The binder covers a surface of helices, loops and strand, where hydrophobic side chains lie among polar and charged ones. This surface belongs to a DUF6624 domain-containing protein from Gammaproteobacteria, and the binder is a 115-residue nanobody.

Target sequence: MHQRNASRLKEIIRAHCWPGISLVGEEASKAAWLVAQHSVSEAGFMAECVHLLEEAVAKDDAEGWHLAFLQDRVRTLAGEPQYYGTQFDVDENGWPTPFPIKDPASVNERRAQLGLDSLEERLGQMTEQERKRRANSQHAS

Starting nanobody: QVQLQESGGGLVQAGGSLRLSCAVSGISITEADMYWYRQAPGKQRELVAIIWSDGDTDYADSAKGRFTISRDNTKNTVYLQMDNLKPEDTAVYYCNAEIDQVHYWGQGTQVTVSS

The two are predicted to dock like this:
């Protein structure tokens, strides 16, 4: 799986730009986004994918949250503050906390523009997942 | 609670080899994407290698052909075999586990490559 998916996406992009929903359908467009998400060893390619995805989202031809996740992944991999708060670290006690966010006072406005719930709602979900993980480990099943 | 513990760092001559280990508790490494990162003094943290949850691997250009990421699922441990080390490989190496966009870090292990 790892070896050829990025190469296939590069061929599609060369021929068609971003494989948006209108060109390839919703399921295939999401698959393309997943390939870009997993191209973490090719920072230049990921950044190009972010740019192309911005254009597709502006035309309502891709999901806004795909852009948010990919953009934030590129930024956090580069050690830079993320835009949308989609990538999470853990605090010293192992609880989820977002990586640094650029202009955090306005993050929920940026999230809403791309169709995401509030940062607080997402953090609550991740905190609950961690709580459940700890409870299940205590029962050792 | 998820914990990652790196070991295997140290001082080595250029051209030498080291094997780093990352022992993981609190999660199964087969359910996580496992990363090695490094950070040299005064530089940004950079990706070195990934082993995906399905076992596929990827490498940064600086690591290709010299470093190998692997895992032993029965020991819940991830490894980074580093061969043909160069002074520019000197850094603190960090193990990282990613589950559902949440990243868990080890404390790091120092690798120093003398010329």
């Amino acid at each position: 799986m790892h070896q050829r998916n990025a190469s296939r996406l590069k061929e599609i992009i060369r021929a068609h730009c971003w494989p948006g929903i209108s060109l390839v359908g919703e399921e295939a467009s999401k698959a393309a986004w997943l390939v870009a998400q997993h191209s973490v060893s090719e920072a230049g390619f990921m950044a190009e994918c972010v740019h192309l995805l911005e254009e597709a989202v502006a035309k309502d031809d891709a999901e806004g949250w795909h852009l948010a996740f990919l953009q934030d992944r590129v930024r956090t991999l580069a050690g830079e503050p993320q835009y949308y708060g989609t990538q999470f670290d853990v605090d010293e006690n192992g609880w989820p906390t977002p990586f640094p966010i650029k202009d955090p006072a306005s993050v929920n406005e940026r999230r809403a523009q791309l169709g995401l719930d509030s940062l607080e709602e997402r953090l609550g979900q991740m905190t609950e997942q961690e709580r459940k993980r700890r409870a299940n480990s205590q029962h050792a099943s | 609670q998820v914990q990652l513990q790196e070991s295997g760092g140290g001082l080595v001559q250029a051209g030498g080899s080291l094997r780093l280990s990352c022992a993981v508790s609190g999660i199964s490494i087969t359910e996580a994407d496992m990363y090695w990162y490094r950070q040299a003094p005064g530089k940004q943290r950079e990706l070195v290698a990934i082993i995906w949850s399905d076992g596929d691997t990827d490498y940064a250009d600086s690591a290709k052909g010299r470093f190998t990421i692997s895992r032993d699922n029965t020991k819940n441990t991830v490894y980074l075999q580093m061969d043909n080390l160069k002074p520019e490989d000197t850094a603190v190496y960090y193990c990282n586990a990613e589950i559902d966009q949440v990243h868990y870090w080890g404390q790091g292990t120092q690798v120093t490559v003398s010329s």

All structures here are models, and every verdict on binding comes from computation, not experiment. Residues are numbered sequentially along each chain, with no antibody numbering scheme. Mutations are always in the nanobody, and each variant is built on and compared with the template, the best design so far.

What does I99F do in CDR3? It is expected to reduce affinity, so the starting design remains the template. The ring rests against the target's R133, which isoleucine only grazes, but the binder's Q101 loses its hydrogen bonds to target Q87 and the F88 backbone. The extra bulk may unsettle the loop.

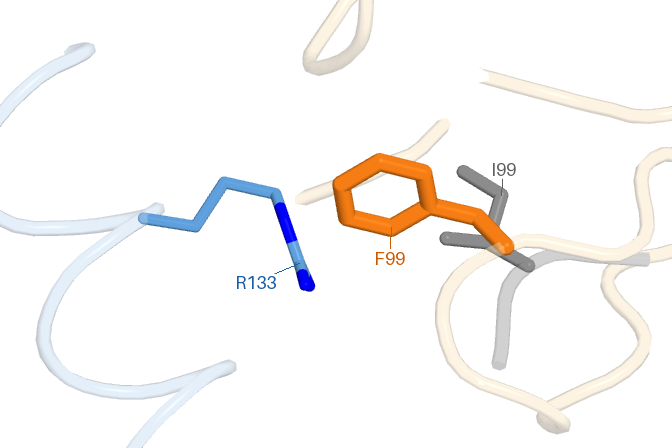
I99F beside target R133, with the old side chain gray, the new one orange and target residues blue. These views use one predicted model apiece and draw its polar contacts as dashes; a bond that most other predictions lack is treated as absent in the text.

How does W52F+Q101G fare? It ranks better and becomes the template. In CDR2, F52 keeps tryptophan's contact with target H38 but not V40. In CDR3, glycine gives up glutamine's contacts with target F69, R73 and Q87 while keeping the backbone bond to F88. Elsewhere, the binder's D33 gains a salt bridge to target R73, and its D58 bonds to the backbone of target V40 and S41, though binder I50 and D56 lose some contact. The new polar links may explain the gain, which cannot be assigned to either mutation alone.

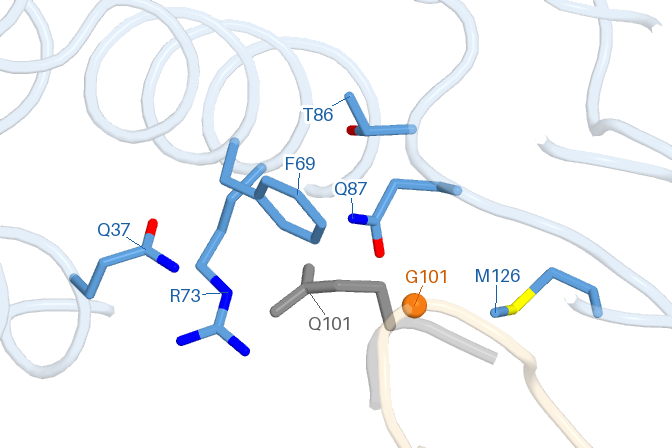
Q101G with target Q37, F69, R73, T86, Q87 and M126.

What follows from D58S in CDR2? Predicted binding is unchanged, and the template stays. Serine gives up aspartate's hydrogen bonds to target V40 and S41, while the binder's I50 regains contact with V40. Either that compensates or the bonds contribute little.

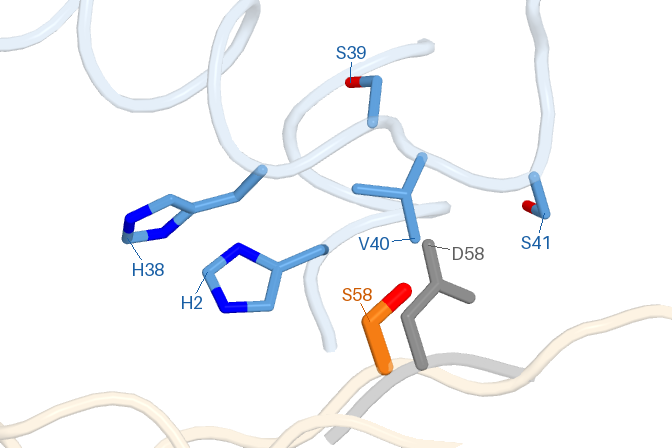
D58S with target H2, H38, S39, V40 and S41.

And F52S+Y104M? This variant scores below the template. S52 hardly reaches target H38, and M104 in CDR3 still lies against target V90 but lacks tyrosine's hydrogen bonds to E130 and R133. Either lost ring could be responsible, and a new bond from binder D33 to target H38 does not rescue the pair.

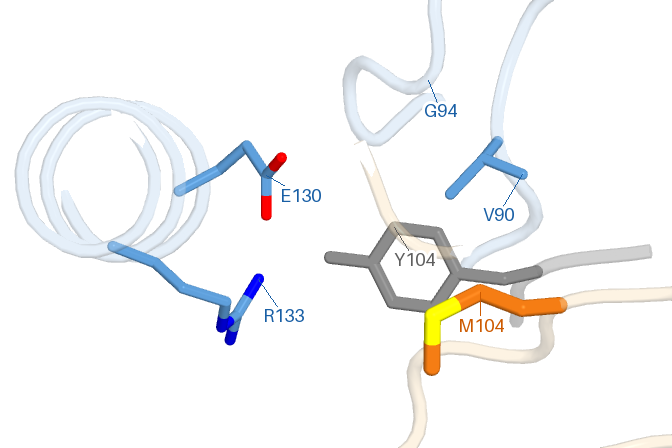
Y104M with target V90, G94, E130 and R133.

Where does D56K+V102L land? It ranks about level and is not carried forward. In CDR2, lysine keeps contact with the target's H2 but leaves M1. In CDR3, leucine adds target P96 to valine's partners, F88 and M126. The mutations may offset each other, or both may matter little.

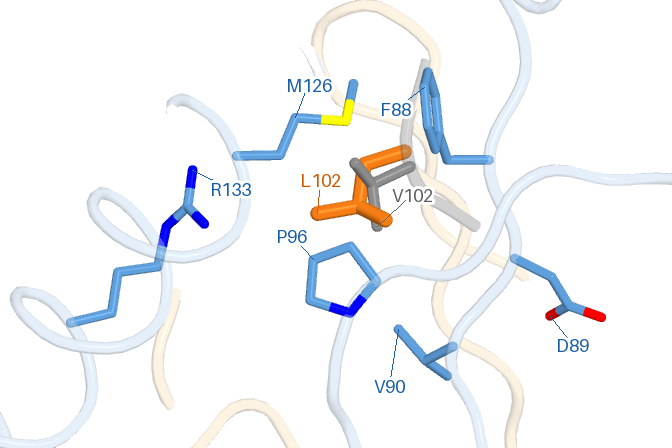
V102L with target F88, D89, V90, P96, M126 and R133.

What about G26A+Y35H in CDR1? The predicted effect is neutral, leaving the template in place. Alanine, like glycine, only skims the target. Histidine loses tyrosine's hydrogen bond to target R73 and finds no steady partner, which suggests that this bond is dispensable.

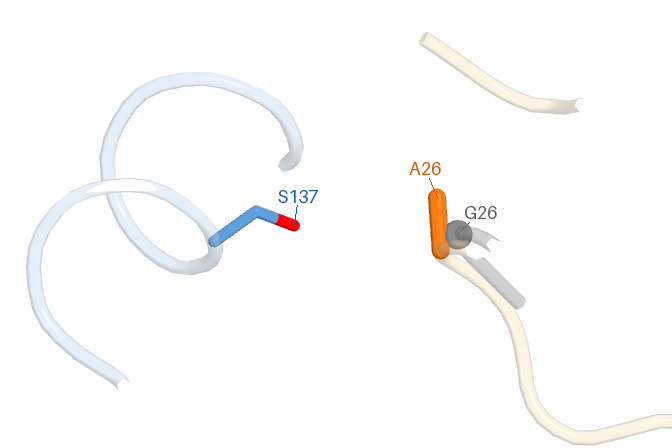
G26A near target S137.

How does G26E+G101W compare? It scores about the same, so neither mutation is kept. E26 forms a salt bridge with target R133 and a hydrogen bond with S137, while W101 lies against target W33, Q37, F69 and R73. However, the binder's D33 loses its salt bridge and D58 its bonds to the target backbone. The gains and losses appear to balance.

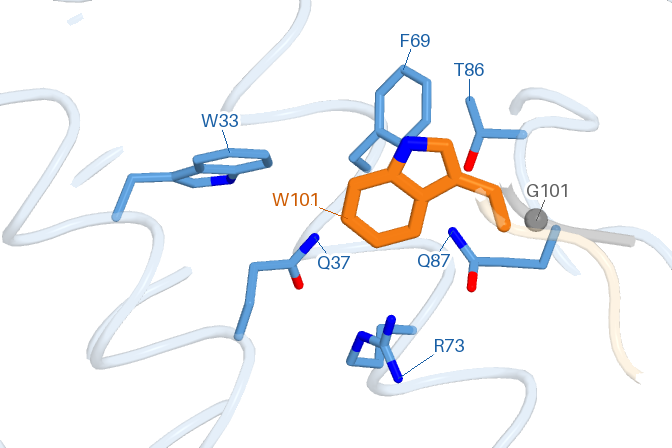
G101W with target W33, Q37, F69, R73, T86 and Q87.

What comes of D54F+Y59W in CDR2? Predicted binding is reduced. F54 reaches target H38, which aspartate only brushes, and W59 stays as peripheral to target S41 as tyrosine. The salt bridge from binder D33 to target R73 disappears, perhaps costing more than the new ring contact returns.

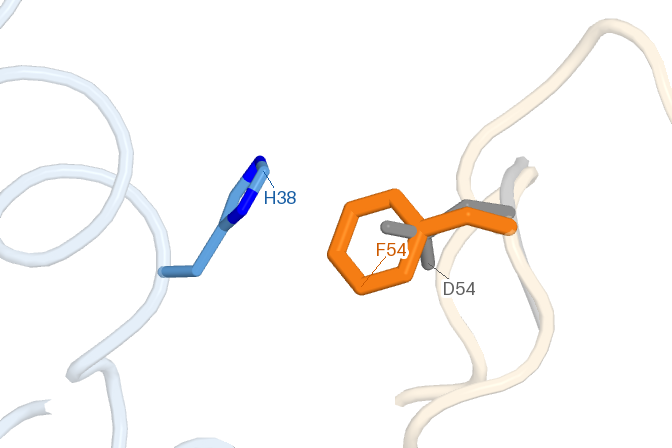
D54F beside target H38.

What happens with Y59S+H103V? It ranks far worse, and the complex cannot be modelled with confidence. In the template, Y59 has little contact, whereas H103 in CDR3 hydrogen-bonds to target Q87, pairs with the F88 backbone and rests on F99. Losing histidine is a plausible cause, though Y59S could also disturb the nanobody itself.

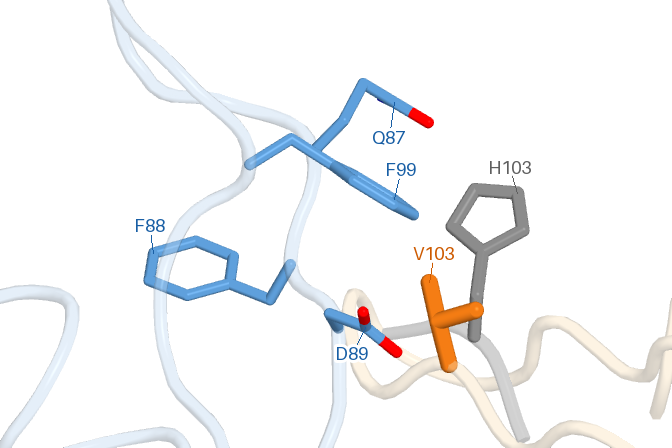
H103V laid onto the earlier design's pose, with target Q87, F88, D89 and F99.

How does Y35E+D56F perform? The predicted effect is negative. Glutamate might seem a natural partner for the target's R73, but it scarcely makes contact, and F56 meets the same target M1 and H2 as aspartate. Since the earlier Y35H variant loses the R73 bond without penalty, the contacts do not fully explain this drop.

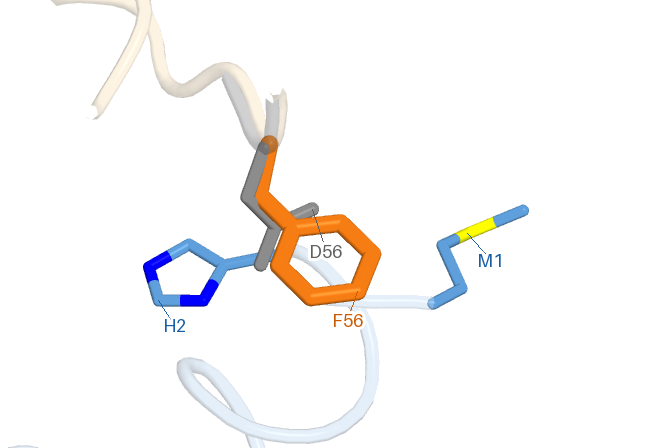
D56F with target M1 and H2, the old binder laid onto the new pose.

What is the result of T57I+V102L? The pair is expected to enhance affinity and becomes the template. L102 again adds target P96 to F88 and M126, filling out a hydrophobic patch. I57 in CDR2 loses threonine's backbone bond to target H2 and has no steady contact, but neighboring D56 now hydrogen-bonds to target H38. Because V102L gives no net gain alongside D56K, its partner mutation appears to matter.

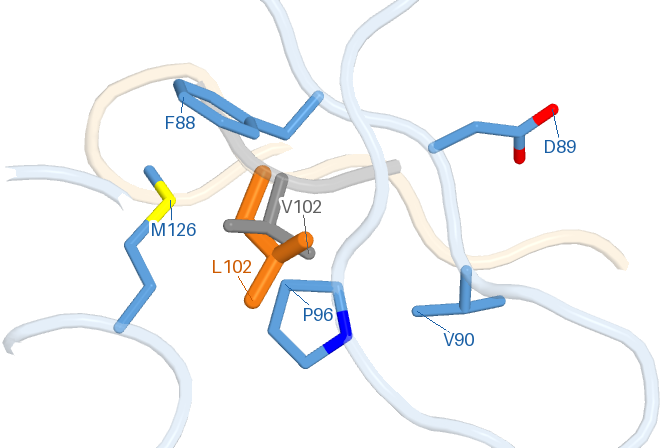
V102L with target F88, D89, V90, P96 and M126.

What does I50L+Y59L bring to CDR2? It scores below the template. L50 sits closer against target V40 than isoleucine does, and L59 remains marginal. The bond from binder D56 to target H38 is lost, so a small shift in the loop may outweigh the added packing.

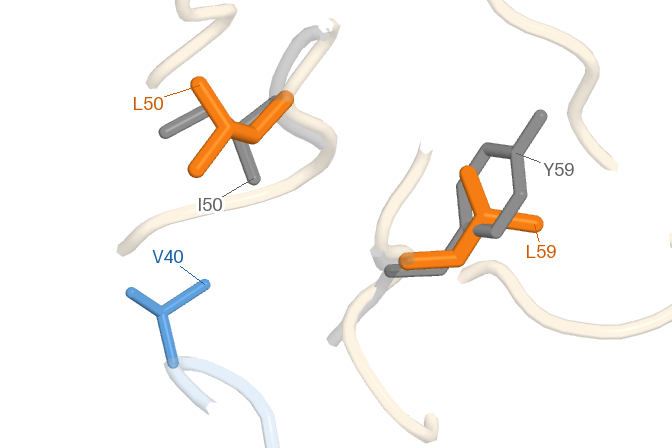
I50L+Y59L with target V40.

What does Y35W do by itself? Predicted binding is improved, and this variant is the new template. Tyrosine's hydrogen bond to target R73 gives way to packing against V40, R73 and L77. The broad indole ring probably suits this spot because it can cover both hydrophobic side chains while lying against the arginine.

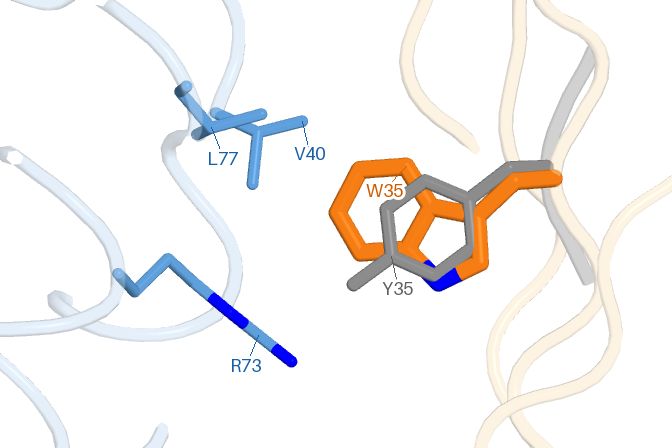
Y35W with target V40, R73 and L77.

Where does I57L+L102E fall? It ranks far worse than the template. Binder position 57 has no steady contact with either side chain. E102 still meets target F88 and M126 but loses P96, and placing a charge against this hydrophobic patch is the likelier cause, although the pair does not isolate it.

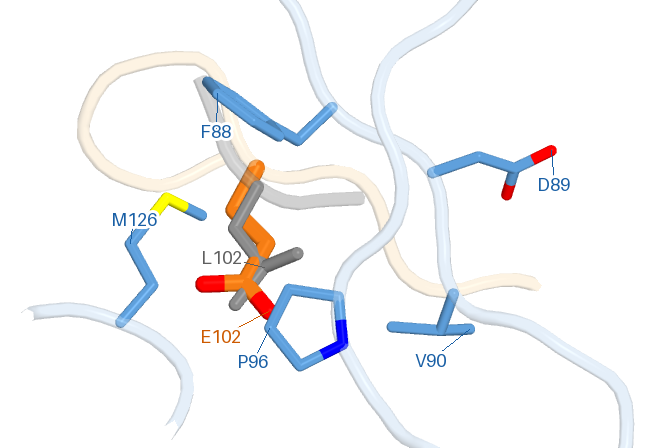
L102E with target F88, D89, V90, P96 and M126.

How about W35Y+D56N? Predicted binding is sharply reduced. Tyrosine recovers its bond to target R73 but gives up tryptophan's packing, and uncharged N56 loses aspartate's bond to target H38. The reversal at position 35 undoes a known gain in the models, and D56N may add to the loss.

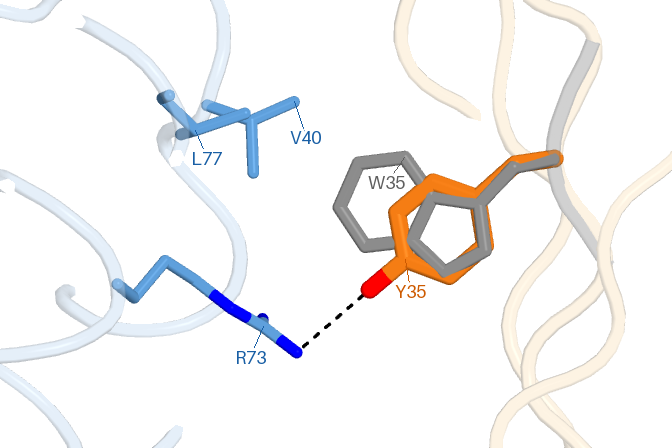
W35Y with target V40, R73 and L77.

What is the effect of L102S? It scores far below the template. Serine loses target P96 and hardly reaches F88 or M126, while the binder's D58 loses its packing against target S41. A small polar side chain seems poorly matched to the patch that leucine covers.

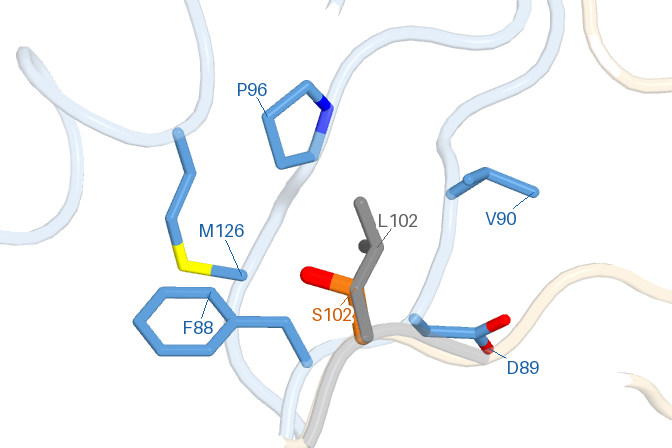
L102S with target F88, D89, V90, P96 and M126.

And L102A? It is expected to reduce affinity, though less severely than serine. Alanine likewise misses target P96 and only grazes F88 and M126. The comparison suggests that shortening this side chain is costly, and that making it polar costs more.

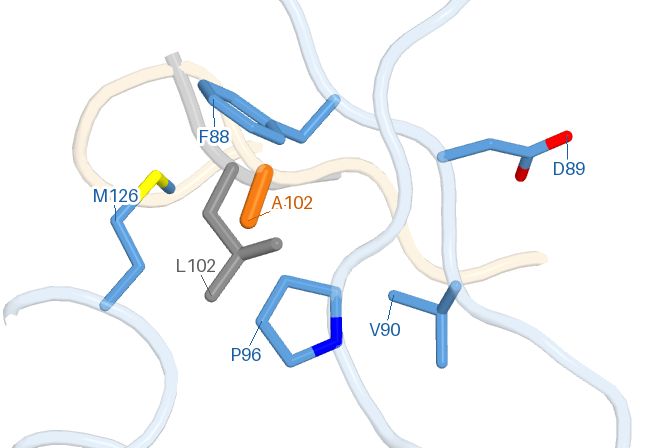
L102A with target F88, D89, V90, P96 and M126.

The best design overall carries Y35W+W52F+T57I+Q101G+V102L. It ranks far better than the start, and its interface is predicted with confidence.

Final nanobody: QVQLQESGGGLVQAGGSLRLSCAVSGISITEADMWWYRQAPGKQRELVAIIFSDGDIDYADSAKGRFTISRDNTKNTVYLQMDNLKPEDTAVYYCNAEIDGLHYWGQGTQVTVSS

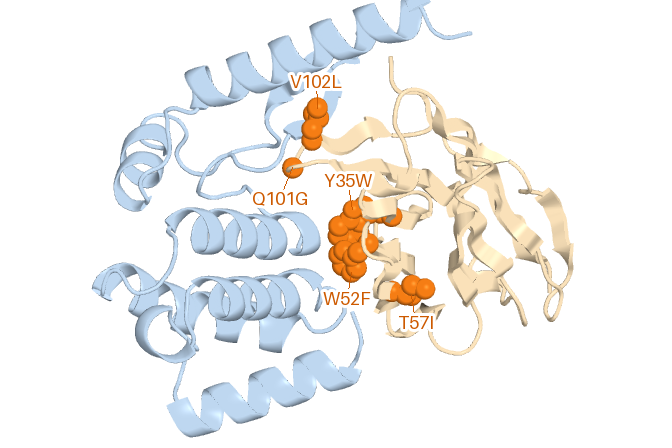
The final complex, with the target pale blue, the binder pale orange and side chains that differ from the start as orange spheres.

The predictions favor large hydrophobic side chains at two binder positions: tryptophan at 35, over target V40, R73 and L77, and leucine at 102, against target F88, P96 and M126. Around them, the best model places binder D33 and E98 in salt bridges with target R73, and binder F52 and D56 against target H38.

In CDR3, the predictions favor preserving the backbone pairing of binder positions 101 and 103 with target F88. They also favor keeping binder H103, beside target Q87 and F99, and Y104, beside target V90, E130 and R133, although both are changed only in pairs. Binder positions 26 and 58 appear more tolerant. The changes to avoid are a small, polar or charged residue at 102, phenylalanine at 99, and added bulk that gains one contact while displacing polar links elsewhere.